Fitting a nanobody to a stress-response A/B barrel protein

The target is a stress-response A/B barrel domain-containing protein from Pinidae, possibly just one domain of it. Its largely helical site mixes leucines and aromatic rings with acidic and basic side chains. The chemical problem is to cover the oily parts while leaving the polar groups with suitable partners.

Target sequence: MANSEEESTRTTAIIDFKHTVLAKFKSDLPTQQLQQLIQGLEELCSHLDFVKSFEWGTDFGQVKRQKGFTHIFVITFYGPEGLGAYVSHPLHKSYAEKFMASIEDILILDYSPLYVKSC

Starting nanobody, numbered sequentially rather than by an antibody scheme: QVQLVESGGGLVQPGGSLRLSCAASGFTLSSRYMSWVRQAPGEGFEWVSSIFRYGFVYDGDSAKGRFTTSRDDAKNTLYLQMSNLQPEDTGVYYCATGRVFSRSLAFDSWGQGTQVTVSS

Predicted complex (target, then binder):
């Protein structure tokens, strides 16, 4: 096959690495304090150039298998080394202390997607 | 042009308190992250705290439990309320700002600093 046709389509793939956090917040945490905590994470992620994306949400509640977790936070890095840079970052160190003081329970899964549906 | 002017430093006894101010001009404080950084005599810079757009504060180890960082957007002024000051808090305190954090803290504009001296 002619290399000239193939060379125009070759790209270097970047492997996503997802840091996924399910949280159950303390029942006595004021709503405004929870909002400020989430805004703090949004701002932190938006200003770290090694963070590819950030998303979060609350459990929709329809399936009722959430095991008490109410919130999900997903930070996407360009690779697993991004998680290392994130957890060691001084801003994250300060943020994580405040986050951990506000939660009753946490579940963390870190993974690279094994397949992605093309749409 | 961006300008940052610190004030409120001085001589205080151990256990004392000071409130530092940083008046900003040439930009809106809420458009950038703002930080307090200090330098003890003969030492490198130490990050004290940062505050972002919605007021969430990130504290370094030296600030925890003793220092409170706040911002008044109407006055375009950053504050550091320091309490229970000790001799190791002696140094020049700067306010600083940057645009984007990389893998480390980075600052592109600094004030001239205000001297804090804690001595009995």
């Amino acid at each position: 096959m002619a290399n000239s046709e193939e060379e125009s389509t070759r790209t270097t793939a970047i492997i996503d690495f997802k840091h996924t956090v399910l949280a159950k917040f303390k029942s006595d945490l004021p709503t405004q304090q929870l909002q400020q905590l989430i805004q703090g994470l949004e701002e932190l992620c938006s200003h770290l150039d090694f963070v590819k994306s950030f998303e979060w949400g609350t459990d929709f509640g329809q399936v009722k298998r959430q095991k008490g977790f109410t919130h999900i936070f997903v930070i996407t890095f360009y690779g697993p080394e991004g998680l290392g840079a994130y957890v060691s970052h001084p801003l994250h160190k300060s943020y994580a202390e405040k986050f951990m003081a506000s939660i009753e329970d946490i579940l963390i899964l870190d993974y690279s997607p094994l397949y992605v549906k093309s749409c | 042009q961006v300008q940052l002017v610190e004030s409120g430093g001085g001589l205080v006894q151990p256990g004392g308190s000071l409130r530092l101010s940083c008046a900003a001009s040439g930009f809106t404080l809420s458009s950038r992250y703002m930080s307090w950084v200090r330098q003890a005599p003969g030492e490198g810079f130490e990050w004290v705290s940062s505050i972002f757009r919605y007021g969430f504060v990130y504290d370094g180890d030296s600030a925890k439990g003793r220092f409170t960082t706040s911002r008044d957007d109407a006055k375009n002024t950053l504050y550091l309320q320091m309490s229970n000051l000790q001799p190791e808090d002696t140094g020049v305190y700067y306010c600083a700002t940057g645009r984007v954090f990389s893998r480390s803290l980075a600052f592109d504009s600094w004030g001239q600093g205000t001297q804090v001296t804690v001595s009995s």

However plausible they look, all structures and binding effects here are computed, not measured. Each variant is compared with the parent sequence, the best design up to that point. Replacements are always in the binder, mostly in its binding loops, CDR1 to CDR3.

1. Binder Y58 in CDR2 rests against target L44, L91 and Y95 and hydrogen-bonds to the backbone of G40. What does Y58→T do? Result: A large predicted loss, with no reliable pose for the complex. Threonine keeps a hydroxyl but is probably too short to cover this hydrophobic patch.

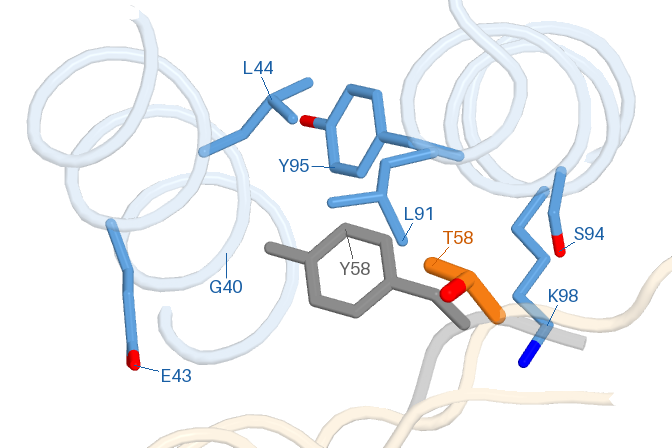
Y58→T near target G40, L44, L91 and Y95, with the old side chain gray, the new one orange and target residues blue. Here and below, any dashes link polar atoms that lie close in one sampled model; only those that persist from model to model count as bonds in the text.

2. Y54 in CDR2 lies against target Q39 and E43, while R99 in CDR3 grazes target H47. How does Y54→K with R99→S fare? Result: The pair is predicted to be harmless but no help, and the parent stays. K54 retains contact with E43 and S99 still grazes H47, suggesting that neither original side chain is essential.

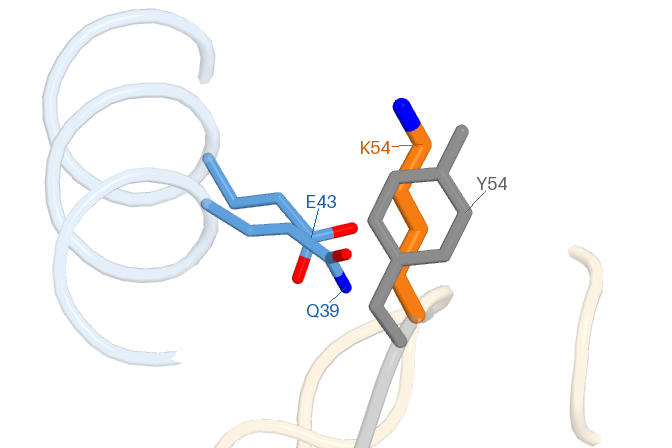
Y54→K beside target Q39 and E43.

3. F56 in CDR2 sits among target Q36, L37, G40, Y95 and K98. What follows from F56→W? Result: The replacement is predicted to be harmful, and no dependable pose emerges. The larger double ring may not fit the space against the target's helices.

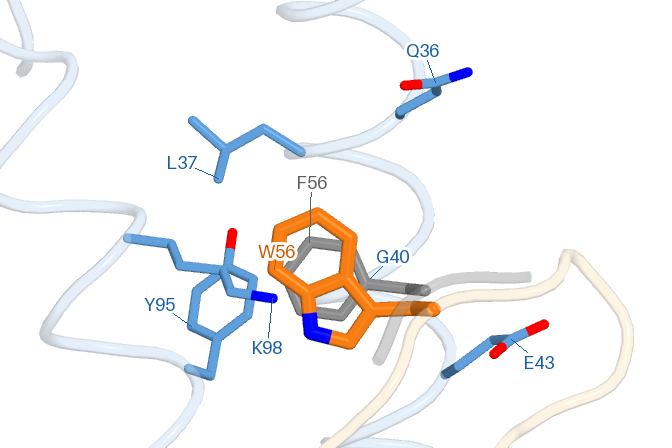
F56→W among target Q36, L37, G40, Y95 and K98.

4. Y33 in CDR1 has no consistent contact with the target. Does Y33→F matter? Result: The predicted effect is positive, and this variant becomes the parent. F33 meets target H47 and L91, although binder R103 loses contact with target F50. Without its hydroxyl, the ring probably settles more easily against the leucine.

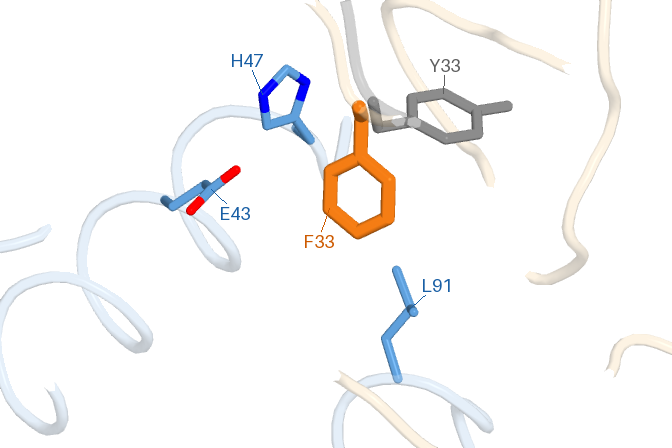
Y33→F near target H47 and L91.

5. R53 in CDR2 only brushes target E43. What is the effect of R53→T? Result: It is predicted to destabilize the complex greatly. Yet T53 hydrogen-bonds to E43, and binder D61 gains a salt bridge to target K93, while binder R99 loses a hydrogen bond to target H47. These contacts do not explain the loss; removing the only positive charge at this end of CDR2, beside a glutamate, might.

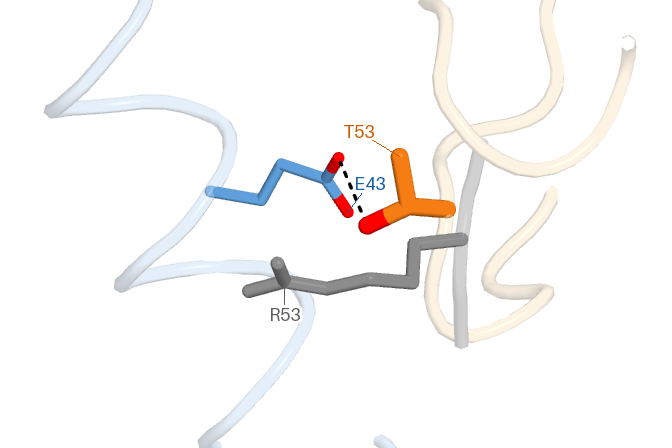
R53→T beside target E43.

6. In CDR3, S102 makes a backbone hydrogen bond with target H89, and L105 touches target H89, P90 and L91. What about S102→N with L105→I? Result: A predicted gain, and both are carried forward. N102 bonds to the backbone of target D49 and lies against D49 and F50, while I105 keeps only L91. Binder V100 moves from D49 to H47 and L91, and binder F101 trades a backbone bond with H47 for one with H89. The loop seems to reseat itself, and neither replacement can be credited alone.

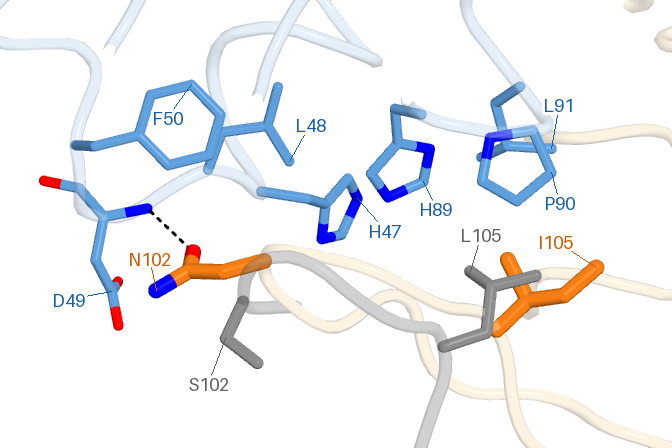
S102→N and L105→I near target D49, F50, H89, P90 and L91.

7. F52 in CDR2 contacts target E43 and H47, and Y58 still spans target G40, L91 and Y95. How does F52→L with Y58→S compare? Result: It is far inferior by the score. L52 loses H47, and S58 bonds to the backbone of L91 but gives up G40 and Y95. Losing two rings probably leaves the helices poorly covered, though the blame cannot be divided.

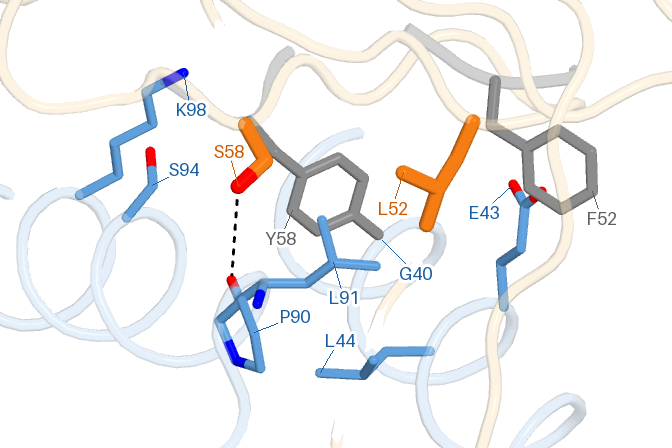
F52→L and Y58→S near target G40, E43, L44 and L91.

8. The parent's F52 lies against target E43 and H47. What happens with F52→Y? Result: The predicted effect is strongly negative. Y52 bonds to the backbone of target Q39 and touches Q39, G40 and E43, but leaves H47. Accommodating the hydroxyl may pull the ring out of a better seat.

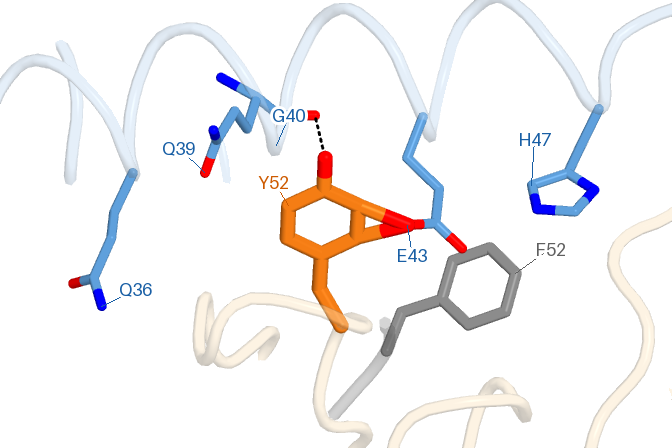
F52→Y near target Q39, G40, E43 and H47.

9. F33 in CDR1 and I105 in CDR3 both touch target L91. What comes of F33→S with I105→F? Result: Together they are predicted to be very harmful, and the pose becomes uncertain. Serine may uncover the leucine, phenylalanine may crowd it, or both.

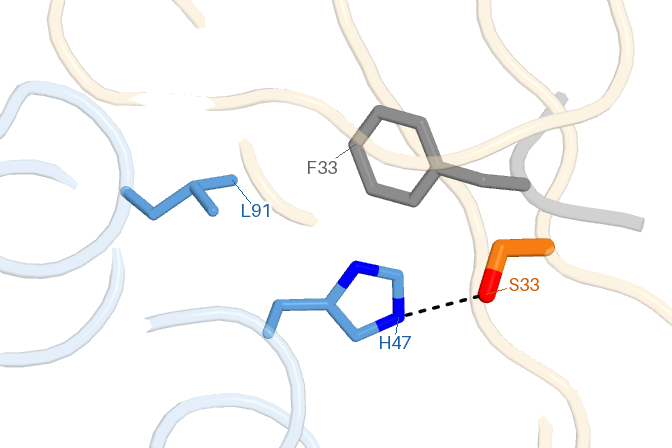
F33→S near target H47 and L91.

10. Y54 rests on target Q39 and E43. What does Y54→R bring? Result: The predicted effect is neutral, so it is not kept. R54 forms salt bridges with target E42 and E43, but binder W47 loses target P90, and binder K64 approaches the like-charged target K93. These costs may offset the new pairing.

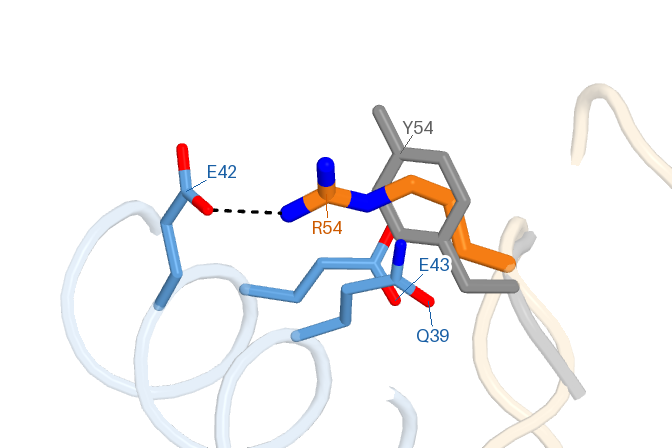
Y54→R beside target Q39, E42 and E43.

11. F101 in CDR3 meets the target only through a backbone hydrogen bond with H89. Does F101→L make a difference? Result: It is predicted to be helpful and enters the parent sequence. The bond persists, binder S104 adds another to H89, and binder Y58 reaches target S94, although binder K64 nears target K93. With no side-chain contact at 101, any benefit is probably indirect.

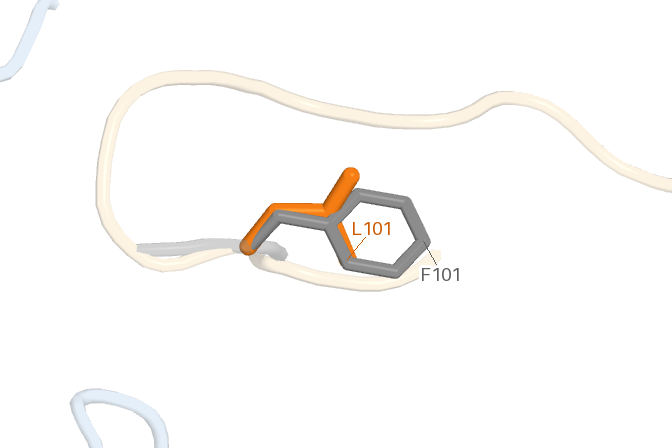
F101→L, with no target residue close enough to draw.

12. Y58 bonds to target G40 and touches L91, S94 and Y95, while R103 in CDR3 lies on target A85. How does Y58→F with R103→Y fare? Result: There is no appreciable predicted change, and neither is kept. F58 loses the hydrogen bond but retains the other contacts, Y103 still meets A85, and binder K64 moves away from target K93. The ring at 58 seems to matter more than its hydroxyl.

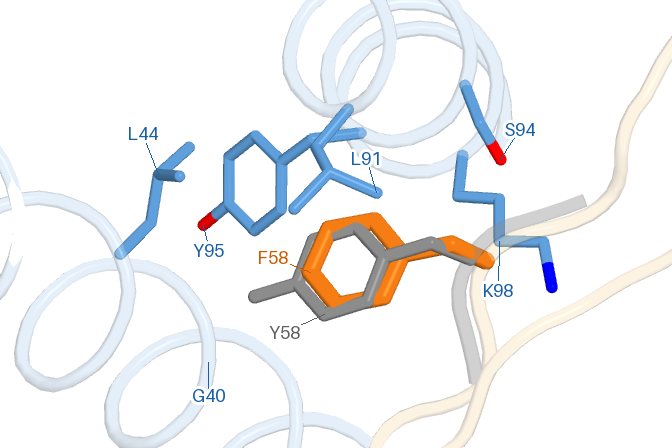
Y58→F near target G40, L91, S94 and Y95.

13. Y54 now touches only target Q39, and Y58 has its contacts with target G40, L91, S94 and Y95. What if Y54→R accompanies Y58→F? Result: The pair is predicted to stabilize the complex, and both are kept. R54 forms salt bridges with target E42 and E43, and it and binder F56 make backbone hydrogen bonds with target Q36. F58 retains L91 and S94, while binder W47 loses target P90. Both replacements appeared earlier in neutral variants, so the gain may depend on their combination or on this parent.

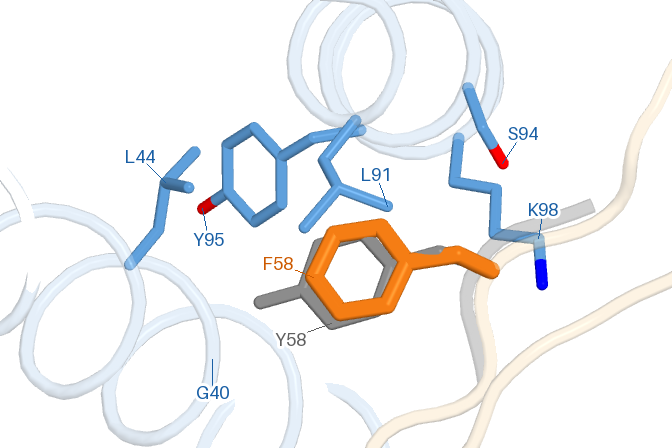
Y58→F near target G40, L44, L91 and S94.

14. R53 now holds target E43 by a salt bridge and a backbone hydrogen bond, and L101 bonds to target H89. What do R53→T and L101→F do together? Result: They are predicted to be harmless, without displacing the parent. T53 hydrogen-bonds to E43, F101 keeps the H89 bond, and binder F58 reaches target Y95. Unlike in variant 5, threonine is tolerated, perhaps because R54 now supplies the positive charge.

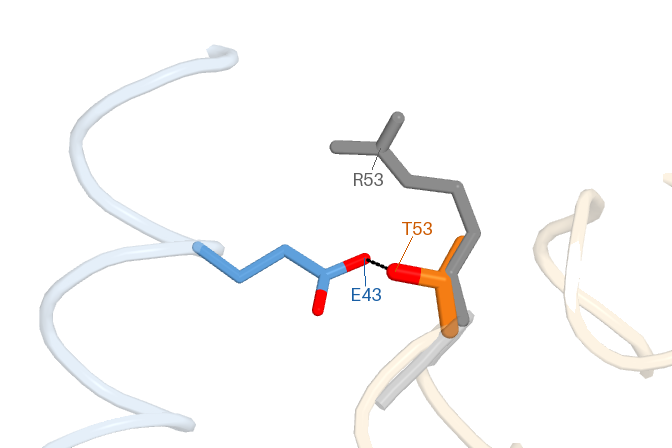
R53→T beside target E43.

15. F56 contacts target Q36, L37, G40, Y95 and K98. What is the effect of F56→L? Result: The variant is inferior by the score. L56 loses L37 and K98, and despite new contacts nearby, binder V57 loses its backbone bond with K98 and binder R54 its bond with Q36. Since tryptophan also fared worse, the space seems to suit a single flat ring.

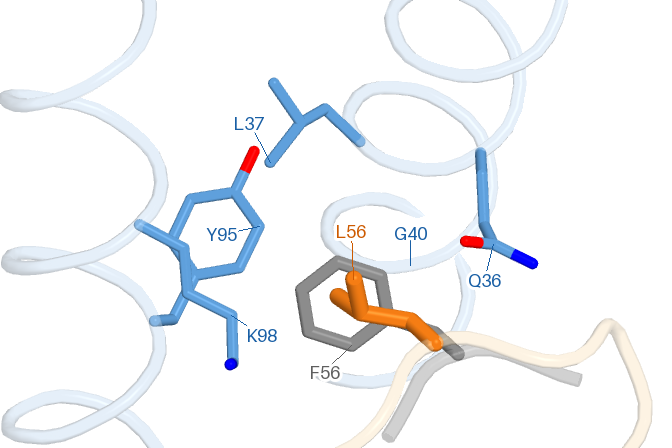
F56→L among target Q36, L37, G40, Y95 and K98.

16. L101 has its backbone hydrogen bond with target H89. What does L101→F do alone? Result: There is neither a predicted gain nor a loss, and leucine stays. The bond remains, and binder F58 picks up target Y95. Leucine's earlier advantage apparently depends on context, which the contacts do not explain.

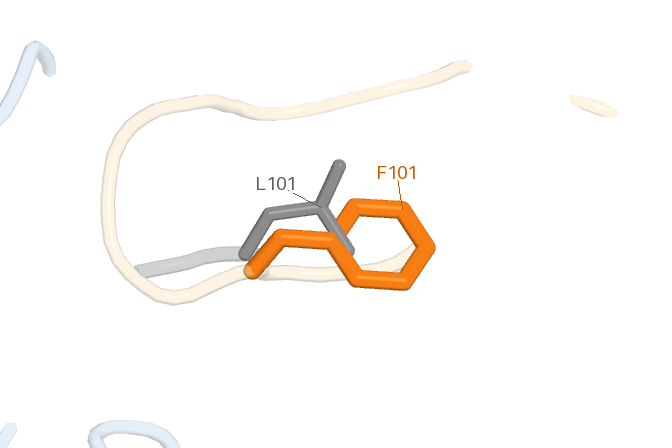
L101→F, with no target residue near enough to show.

17. F52 now touches target E43, L44, H47 and L91, and F58 touches target L91 and S94. How does F52→Y with F58→I compare? Result: A large predicted loss. Y52 shifts toward target G40, leaving H47 and L91, and I58 trades L91 for Y95. Binder R54 loses its links to target Q36 and E43, and binder D61 nears the like-charged target E97. The tyrosine may be enough to explain this, as in variant 8, so isoleucine's share is unknown.

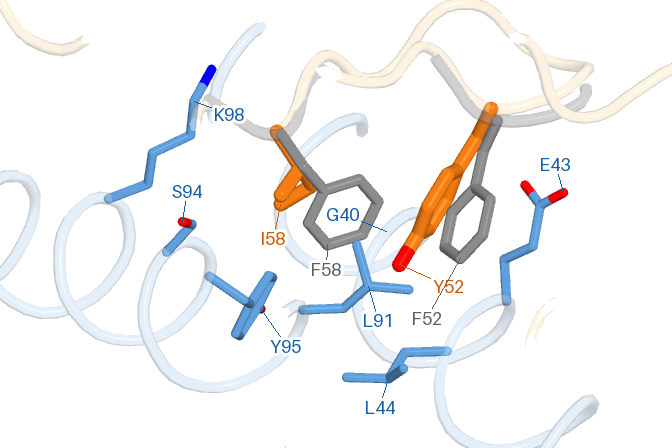
F52→Y and F58→I near target G40, E43, L44, L91, S94 and Y95.

The best design is variant 13, which carries Y33→F, Y54→R, Y58→F, F101→L, S102→N and L105→I. It is far superior to the start by the score, and its interface is predicted with confidence.

Final sequence: QVQLVESGGGLVQPGGSLRLSCAASGFTLSSRFMSWVRQAPGEGFEWVSSIFRRGFVFDGDSAKGRFTTSRDDAKNTLYLQMSNLQPEDTGVYYCATGRVLNRSIAFDSWGQGTQVTVSS

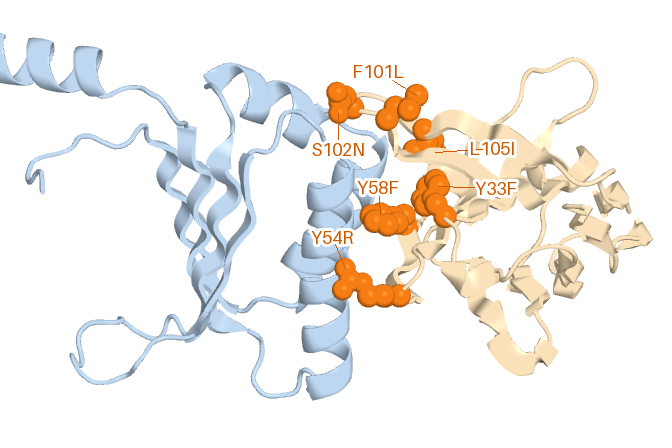
The final complex, with the target pale blue, the binder pale orange and side chains that differ from the start as orange spheres.

The predictions favor a hydrophobic cover over target L91, supplied by binder F33, W47, F52, F58, V100 and I105. They favor phenylalanine at binder positions 33, 52 and 56, and an aromatic ring at 58. Around this core, they favor arginine at 53 or 54 facing target E42 and E43, though extra salt bridges alone do not ensure a gain. The modelled interface also pairs binder D59, D61 and K64 with target K98, K93 and E97, respectively, but these positions were not varied. CDR3 contributes backbone bonds with target H89 and an asparagine at 102 that reaches the backbone of target D49. The changes to avoid, by these predictions, are a hydroxyl on the ring at 52, a larger or smaller side chain at 56, a small polar residue at 58, and leaving both 53 and 54 uncharged.